# Tuning a minibinder against a bacterial RloB-like protein

The target is a bacterial RloB-like protein: MARYKREIKKTLLVVGEGDSEKAFLQHLRSLYCTRGDGVKVTIRNAHGKGPDNVVNFAIRQLNVCSYDACVVVLDTDIPWTERLKKKAKKANIELVGSSPCLEGFLLLILGTYPPEQSVQCKKDIKRFLGIDLTEWESYASSFPKTLLEDARLKISQLDRLLRYYEG

The starting binder is: QLTDEEFDAKYFAAKKMTAKELLKAARKAKKAGKFLKQEKIIVKVVANRMLHGGKISKEDFDELMDLAE

The predicted pose of the binder on its target:
Amino acid sequence: MARYKREIKKTLLVVGEGDSEKAFLQHLRSLYCTRGDGVKVTIRNAHGKGPDNVVNFAIRQLNVCSYDACVVVLDTDIPWTERLKKKAKKANIELVGSSPCLEGFLLLILGTYPPEQSVQCKKDIKRFLGIDLTEWESYASSFPKTLLEDARLKISQLDRLLRYYEG
Amino acid sequence: QLTDEEFDAKYFAAKKMTAKELLKAARKAKKAGKFLKQEKIIVKVVANRMLHGGKISKEDFDELMDLAE
């Protein structure tokens, strides 16, 4: 019903594979979700072992609570099957890929070309930053909003994710 | 550590520099022993973007990365 001015906050579920993904997603929430009138972002750690487990976890969360949108952030170093993509589409889940993994995505945001191997991305990000990726507050000094705004102009996956946070 | 305002100011300044200007600034910071971690991050980010944009030689890029190590 659209006969009154919309006053209900939009709700977003974002699901990451592990603690570091959750922390990064929490950092984004701290920057892009202002008090009182923005999107209400719920962030879950699937503790998943592979894309299917993470998407299944997100589907179970959608069965428990209603959300206006749902995003699942997945590494791309494990190939996404057509079956996985169809399952996400049926459930109205947007898949956002981090290539090859979260650390590679972070390197890309920082202006470098990430290595193809996840192990090397983890080494490079540690050398580049040296922060605890599992603590959301640790991202503040290295990923301020100004840097993210520049990065989203060139990184479509980041732009898509941030648009969901912005509503 | 830099405040958000200090970070933004240094970042915007670095983005306006040529590769040679960035090198000069990085060499000065290294020699002075006052090269903060966040300033090194700014140098590495800007240098990488210059490299991908074809605005810095590989030699100058490698020196910047060494200075910001």
């Amino acid at each position: 019903m659209a006969r009154y001015k919309r006053e209900i906050k939009k709700t977003l579920l974002v699901v990451g594979e592990g603690d570091s993904e959750k922390a990064f997603l929490q950092h984004l929430r701290s920057l892009y979700c202002t008090r009182g009138d923005g999107v209400k972002v719920t962030i879950r750690n699937a503790h998943g072992k592979g894309p299917d487990n993470v998407v299944n976890f997100a589907i179970r969360q959608l069965n428990v609570c209603s959300y206006d949108a749902c995003v699942v952030v997945l590494d791309t170093d494990i190939p996404w099957t057509e079956r996985l993509k169809k399952k996400a589409k049926k459930a109205n889940i947007e898949l956002v890929g981090s290539s090859p993994c979260l650390e590679g995505f972070l390197l890309l945001i920082l202006g470098t070309y990430p290595p193809e191997q996840s192990v090397q991305c983890k080494k490079d990000i540690k050398r580049f930053l040296g922060i605890d990726l599992t603590e959301w507050e640790s991202y503040a000094s290295s990923f301020p909003k100004t840097l993210l705004e520049d990065a989203r102009l060139k990184i479509s996956q980041l732009d898509r994710l941030l648009r969901y946070y912005e509503g | 550590q830099l405040t958000d305002e200090e970070f933004d100011a240094k970042y915007f300044a670095a983005k306006k520099m040529t590769a040679k200007e960035l090198l000069k600034a990085a060499r000065k910071a290294k020699k002075a022993g006052k090269f903060l971690k966040q300033e090194k991050i700014i140098v590495k980010v800007v240098a990488n973007r210059m490299l991908h944009g074809g605005k810095i030689s590989k030699e100058d890029f490698d020196e910047l990365m060494d200075l910001a190590e």

Structures and outcomes here are all computed, so any gain, loss or preservation of binding is a prediction rather than a measurement.

## F to D at position 12

Problem: The starting binder is the first template, the best design so far. What does swapping its F12 for D do?

Solution: Predicted binding is reduced. F12, in the binder's first helix, rests against target T146, while the variant cannot be placed reliably. A short, charged side chain probably covers that threonine poorly.

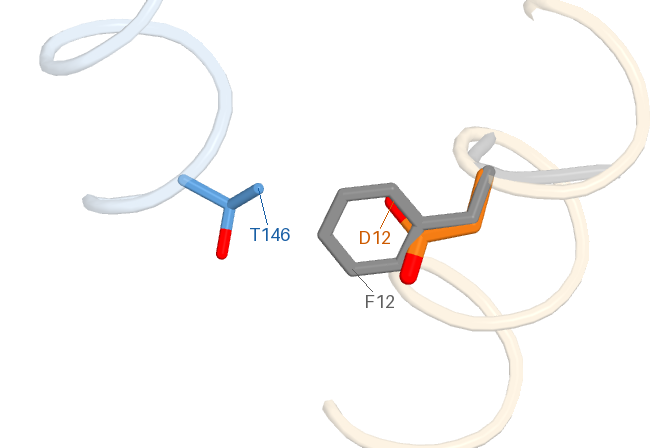
F to D at position 12, overlaid on the template's pose, with the old side chain gray, the new one orange and target T146 blue. Throughout, dashed lines are the polar contacts of just the one model drawn; the text goes by what most predictions agree on, which may be fewer bonds.

## D to E at position 4

Problem: Does lengthening this first-helix acid by one carbon matter?

Solution: Predicted binding is improved, and E4 joins the template. Neither acid touches the target consistently. Binder H52 gains contact with target T112, but the contacts offer no clear explanation.

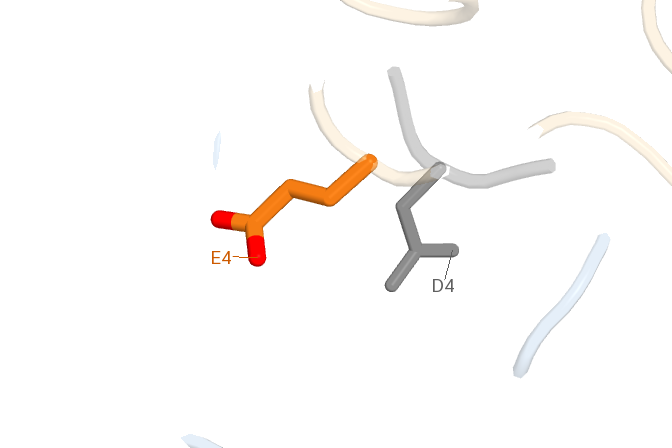
D to E at position 4, with no target residue near enough to draw.

## Q to K at position 38

Problem: How does a positive charge fare at this third-helix position?

Solution: Predicted binding is greatly reduced. Binder Q38 lies against target S141, and with lysine no dependable pose emerges. This spot may prefer a shorter, neutral side chain.

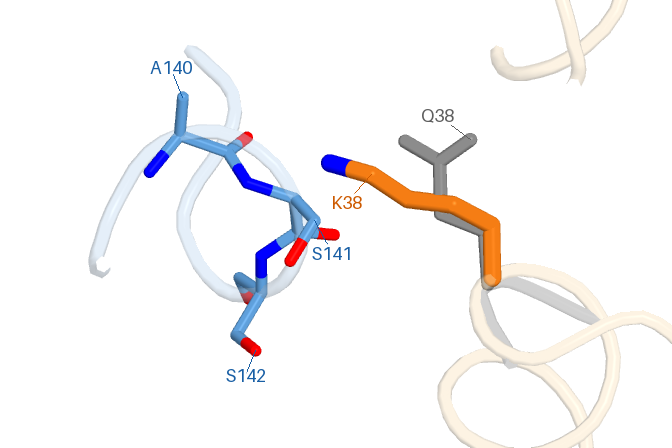
Q to K at position 38, overlaid on the template's pose beside target A140, S141 and S142.

## K to I at position 44

Problem: What happens when a third-helix lysine becomes nonpolar?

Solution: Predicted binding is greatly improved, so the template takes I44. Lysine touches target F128 and hydrogen-bonds to its backbone. Isoleucine keeps only the packing, while binder I41 gains contact with target L110 and binder M65 with target F128. A more complete hydrophobic cluster plausibly outweighs the lost hydrogen bond.

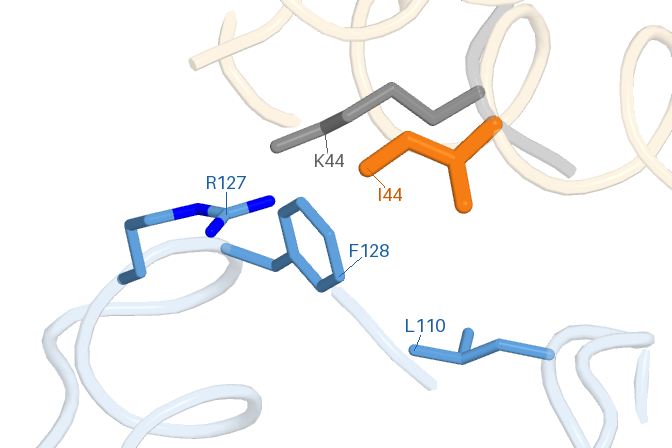
K to I at position 44, with target L110, R127 and F128.

## I to L at position 41

Problem: Can leucine stand in for its isomer one helical turn away?

Solution: No, predicted binding is sharply reduced. Both touch target L110 and S142, but binder I44 and M65 lose target F128, and binder E69 stops packing against target R127. The different branching seems to disturb the surrounding fit.

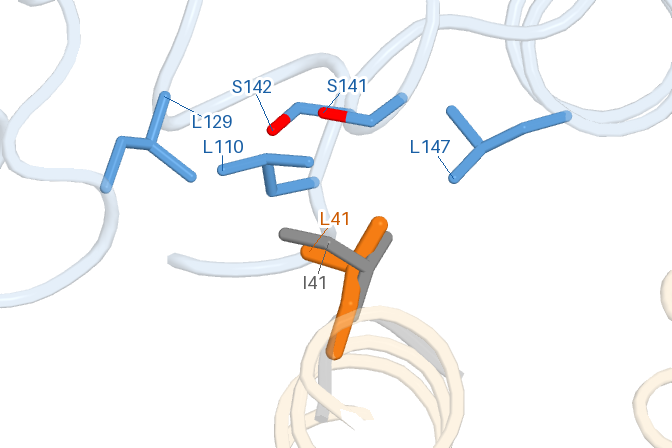
I to L at position 41, with target L110 and S142.

## E to Y at position 69

Problem: What does an aromatic ring do at the binder's last residue, in a loop?

Solution: It leaves predicted binding greatly reduced. Tyrosine still touches target R127 but cannot form glutamate's salt bridge, and binder I44 and M65 lose target F128. Both losses may contribute.

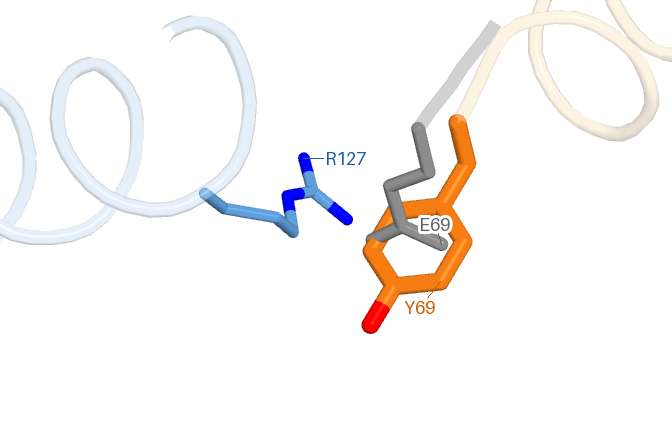
E to Y at position 69, beside target R127.

## I to F at position 41

Problem: How does a larger hydrophobic residue fare here?

Solution: Predicted binding is strongly reduced. Isoleucine fits against target L110 and S142, whereas phenylalanine leaves the binder's placement uncertain. Together with leucine's result, this suggests that shape matters beyond hydrophobicity.

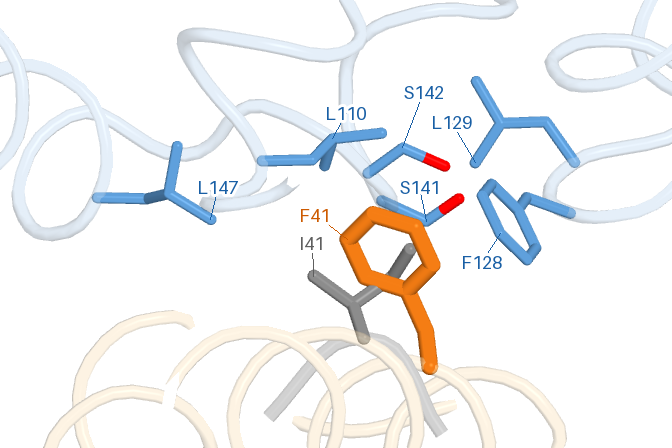
I to F at position 41, among target L110, F128, L129 and S142.

## E to Q at position 69

Problem: What if the last residue keeps its size but becomes neutral?

Solution: Predicted binding is reduced. Glutamine only grazes target R127, without the salt bridge. Because the two side chains are so alike in shape, charge is the likely difference.

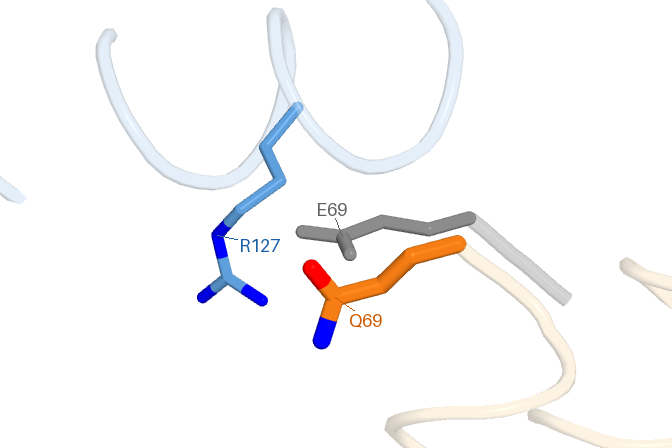
E to Q at position 69, beside target R127.

## E to H at position 69

Problem: Does histidine suit the same position?

Solution: Predicted binding is greatly reduced. Histidine leaves target R127 for target F128, which binder M65 no longer touches. All three replacements give up the salt bridge, pointing to a need for negative charge.

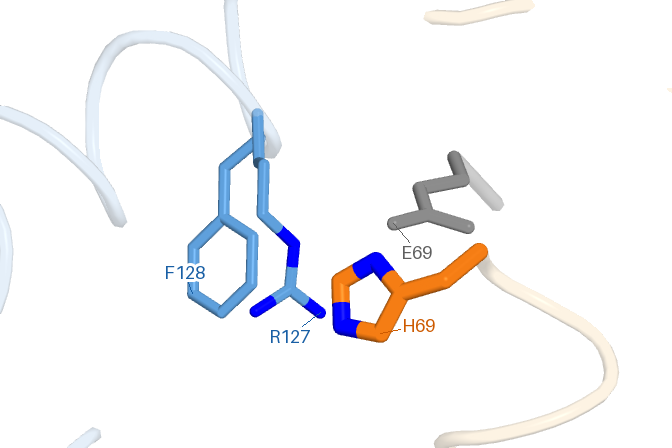
E to H at position 69, with target R127 and F128.

## K to T at position 37

Problem: What follows from shortening this third-helix side chain?

Solution: The swap gives reduced predicted binding. Lysine hydrogen-bonds to the backbone of target L129, while threonine merely brushes target S141 and S142. It probably lacks the reach for that bond.

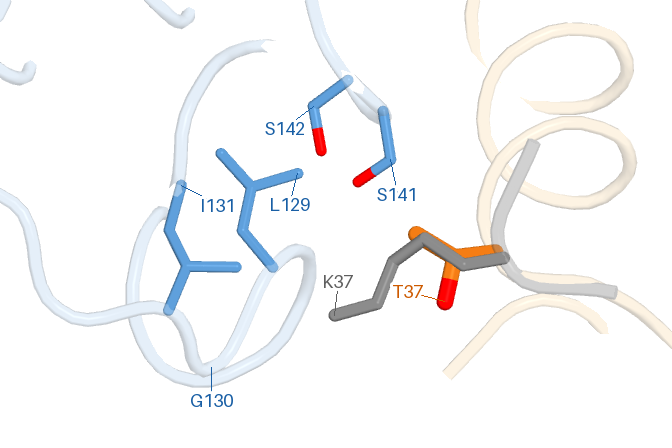
K to T at position 37, with target L129, S141 and S142.

## D to K at position 8

Problem: What does reversing this charge in the first helix do?

Solution: Predicted binding is improved, and K8 enters the template. Lysine keeps aspartate's packing against target T146 but not its hydrogen bond, and binder Y11 and F12 also leave that threonine. Binder E4, however, now touches target K145 and hydrogen-bonds to the backbone and side chain of target T146. The benefit may therefore be indirect, through E4.

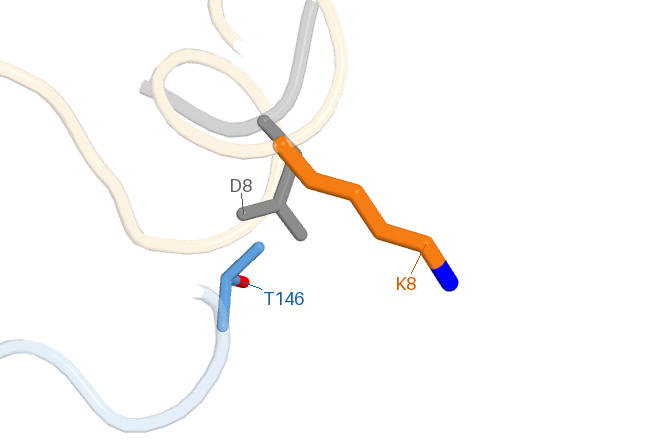
D to K at position 8, beside target T146.

## I to W at position 44

Problem: How does the bulkiest side chain compare with isoleucine?

Solution: Predicted binding is essentially unchanged, and the template keeps I44. Tryptophan retains target F128 and adds target L110, while binder I41 trades the latter for the former. The hydrophobic contact seems to be redistributed with little net gain.

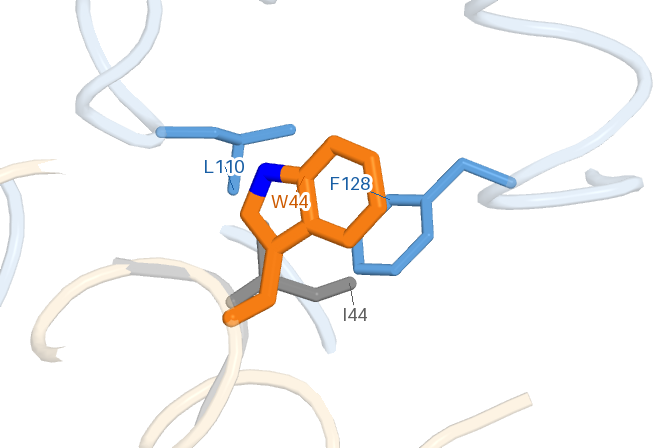
I to W at position 44, with target L110 and F128.

## F to Y at position 7

Problem: Does adding one hydroxyl to this first-helix ring matter?

Solution: Yes, predicted binding is sharply reduced. Either ring lies against target P144 and T146, but binder E4 loses its packing with target K145 and its hydrogen bonds to target T146. Accommodating the hydroxyl may shift the start of the helix.

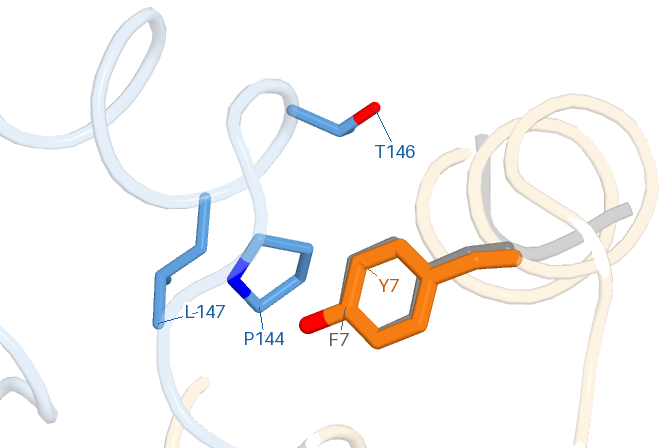
F to Y at position 7, with target P144, T146 and L147.

## N to E at position 48

Problem: What happens when this third-helix amide becomes a longer acid?

Solution: Predicted binding is greatly reduced. Asparagine sits against target G111 and T112, and the variant finds no convincing pose. Extra length or charge may be hard to fit so close to that loop.

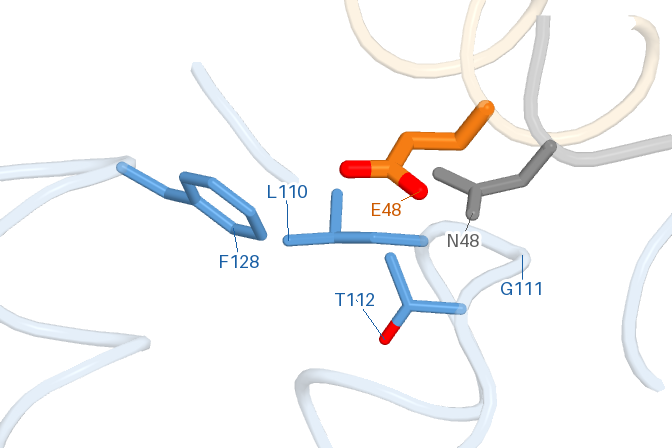
N to E at position 48, near target G111 and T112.

## V to I at position 45

Problem: What does one extra carbon do at this third-helix position?

Solution: Strongly reduced predicted binding results. Both residues touch target L110 and L147, but binder I41 loses its contact with target L110. Valine may already fill the available space.

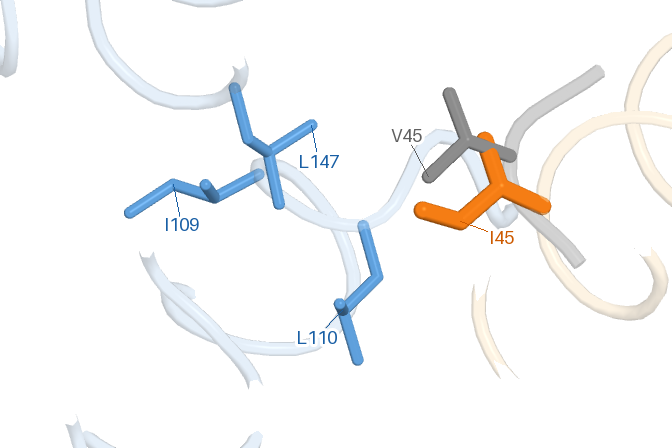
V to I at position 45, with target I109, L110 and L147.

## E to W at position 4

Problem: How does a large ring perform in place of this acid?

Solution: Predicted binding is greatly reduced. In the current template, E4 hydrogen-bonds to the backbone of target K145 and T146 and to the threonine's hydroxyl. The variant has no reliable pose, probably because tryptophan cannot accept those bonds.

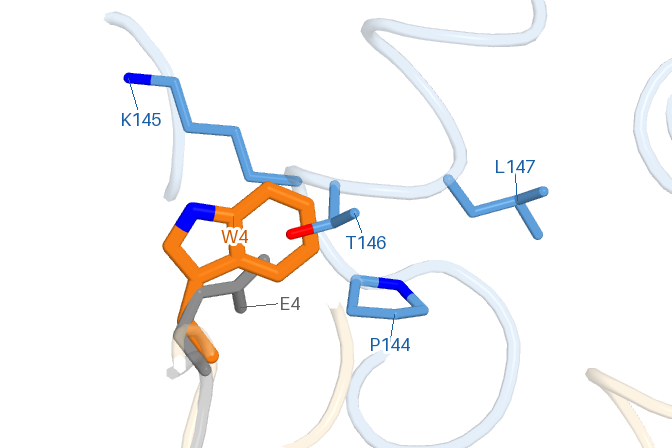
E to W at position 4, overlaid on the template's pose near target K145 and T146.

## F to D at position 7

Problem: What if this ring becomes a small acid?

Solution: Predicted binding is heavily reduced. Phenylalanine covers target P144 and T146, whereas aspartate yields no trustworthy placement. Aromatic rings pack well against proline, and a carboxylate is presumably a poor substitute.

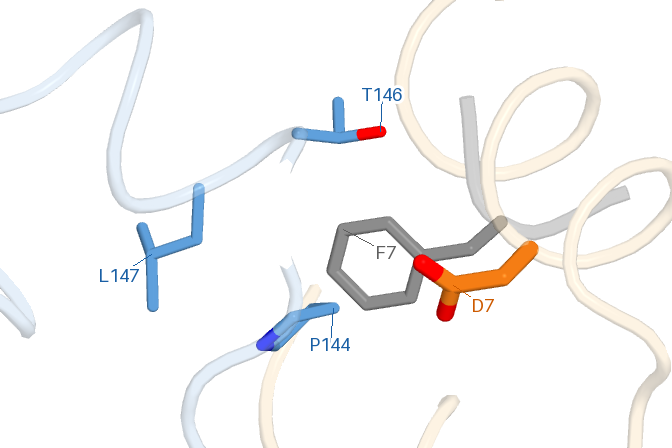
F to D at position 7, with target P144, T146 and L147.

## I to Q at position 44

Problem: Does a neutral, polar side chain work here?

Solution: With glutamine, predicted binding is greatly reduced. It still touches target F128, but binder I41 loses target L110 and binder E4 stops packing against target K145. Since isoleucine and tryptophan fare better than lysine and glutamine, this position apparently needs hydrophobic surface.

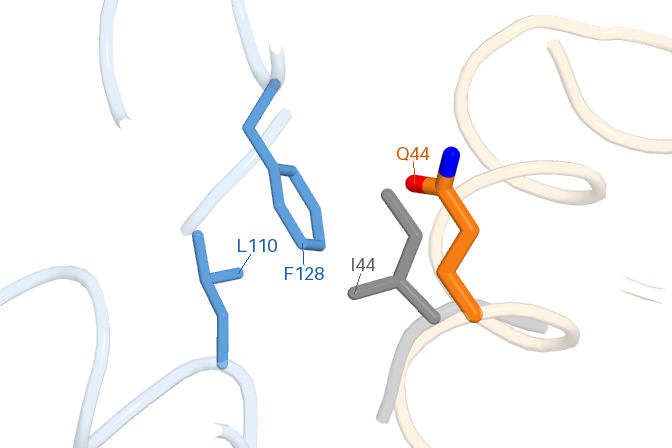
I to Q at position 44, with target L110 and F128.

## Q to R at position 38

Problem: How does arginine compare with this glutamine?

Solution: Predicted binding is strongly reduced. Arginine keeps target S141, reaches target P144 and hydrogen-bonds to the backbone of target A140, yet binder I44 loses target F128. As with lysine, a long, positive side chain may unsettle the wider fit.

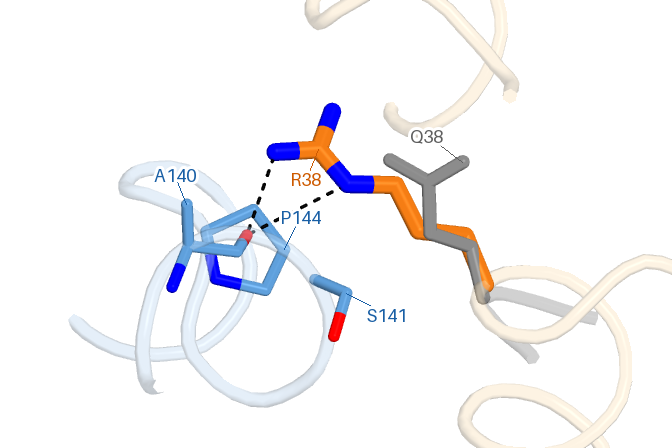
Q to R at position 38, with target A140, S141 and P144.

## What this target wants

The best design carries three swaps: D to E at position 4, D to K at position 8 and K to I at position 44. Its predicted binding is greatly improved over the start, and its interface is modelled with confidence.

Its sequence is: QLTEEEFKAKYFAAKKMTAKELLKAARKAKKAGKFLKQEKIIVIVVANRMLHGGKISKEDFDELMDLAE

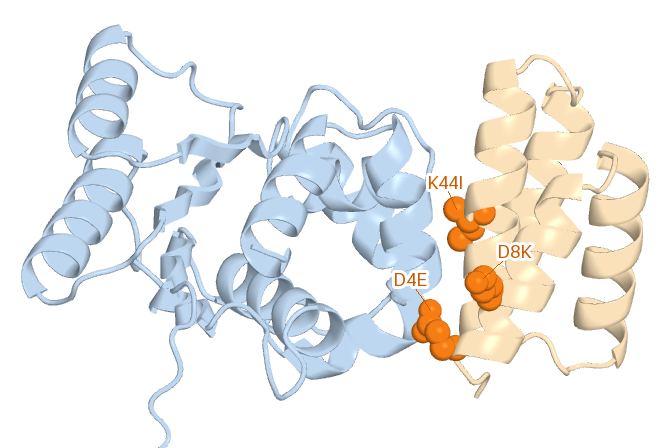
The final complex, with the target pale blue, the binder pale orange and the side chains that differ from the start as orange spheres.

On the binder's third helix, the predictions favor a closely fitted hydrophobic group: I41 and V45 against target L110, and isoleucine or tryptophan at position 44 against target F128. Around it, they prefer a long K37 reaching the target backbone, a neutral Q38 beside target S141 and a compact N48 beside target G111 and T112.

On the first helix, they favor F7 against target P144 and T146, and E4, in the company of K8, accepting hydrogen bonds from target K145 and T146. At the binder's tail, they favor an acid paired with target R127. Binder Y11, K15 and R49 also engage target D150, and binder H52 meets target Y113, though no variant tests them.

The predictions argue against reshaping binder positions 41 and 45, adding polarity at 7 or 44, placing positive charge at 38 or an acid at 12 or 48, and removing the acids at 4 and 69.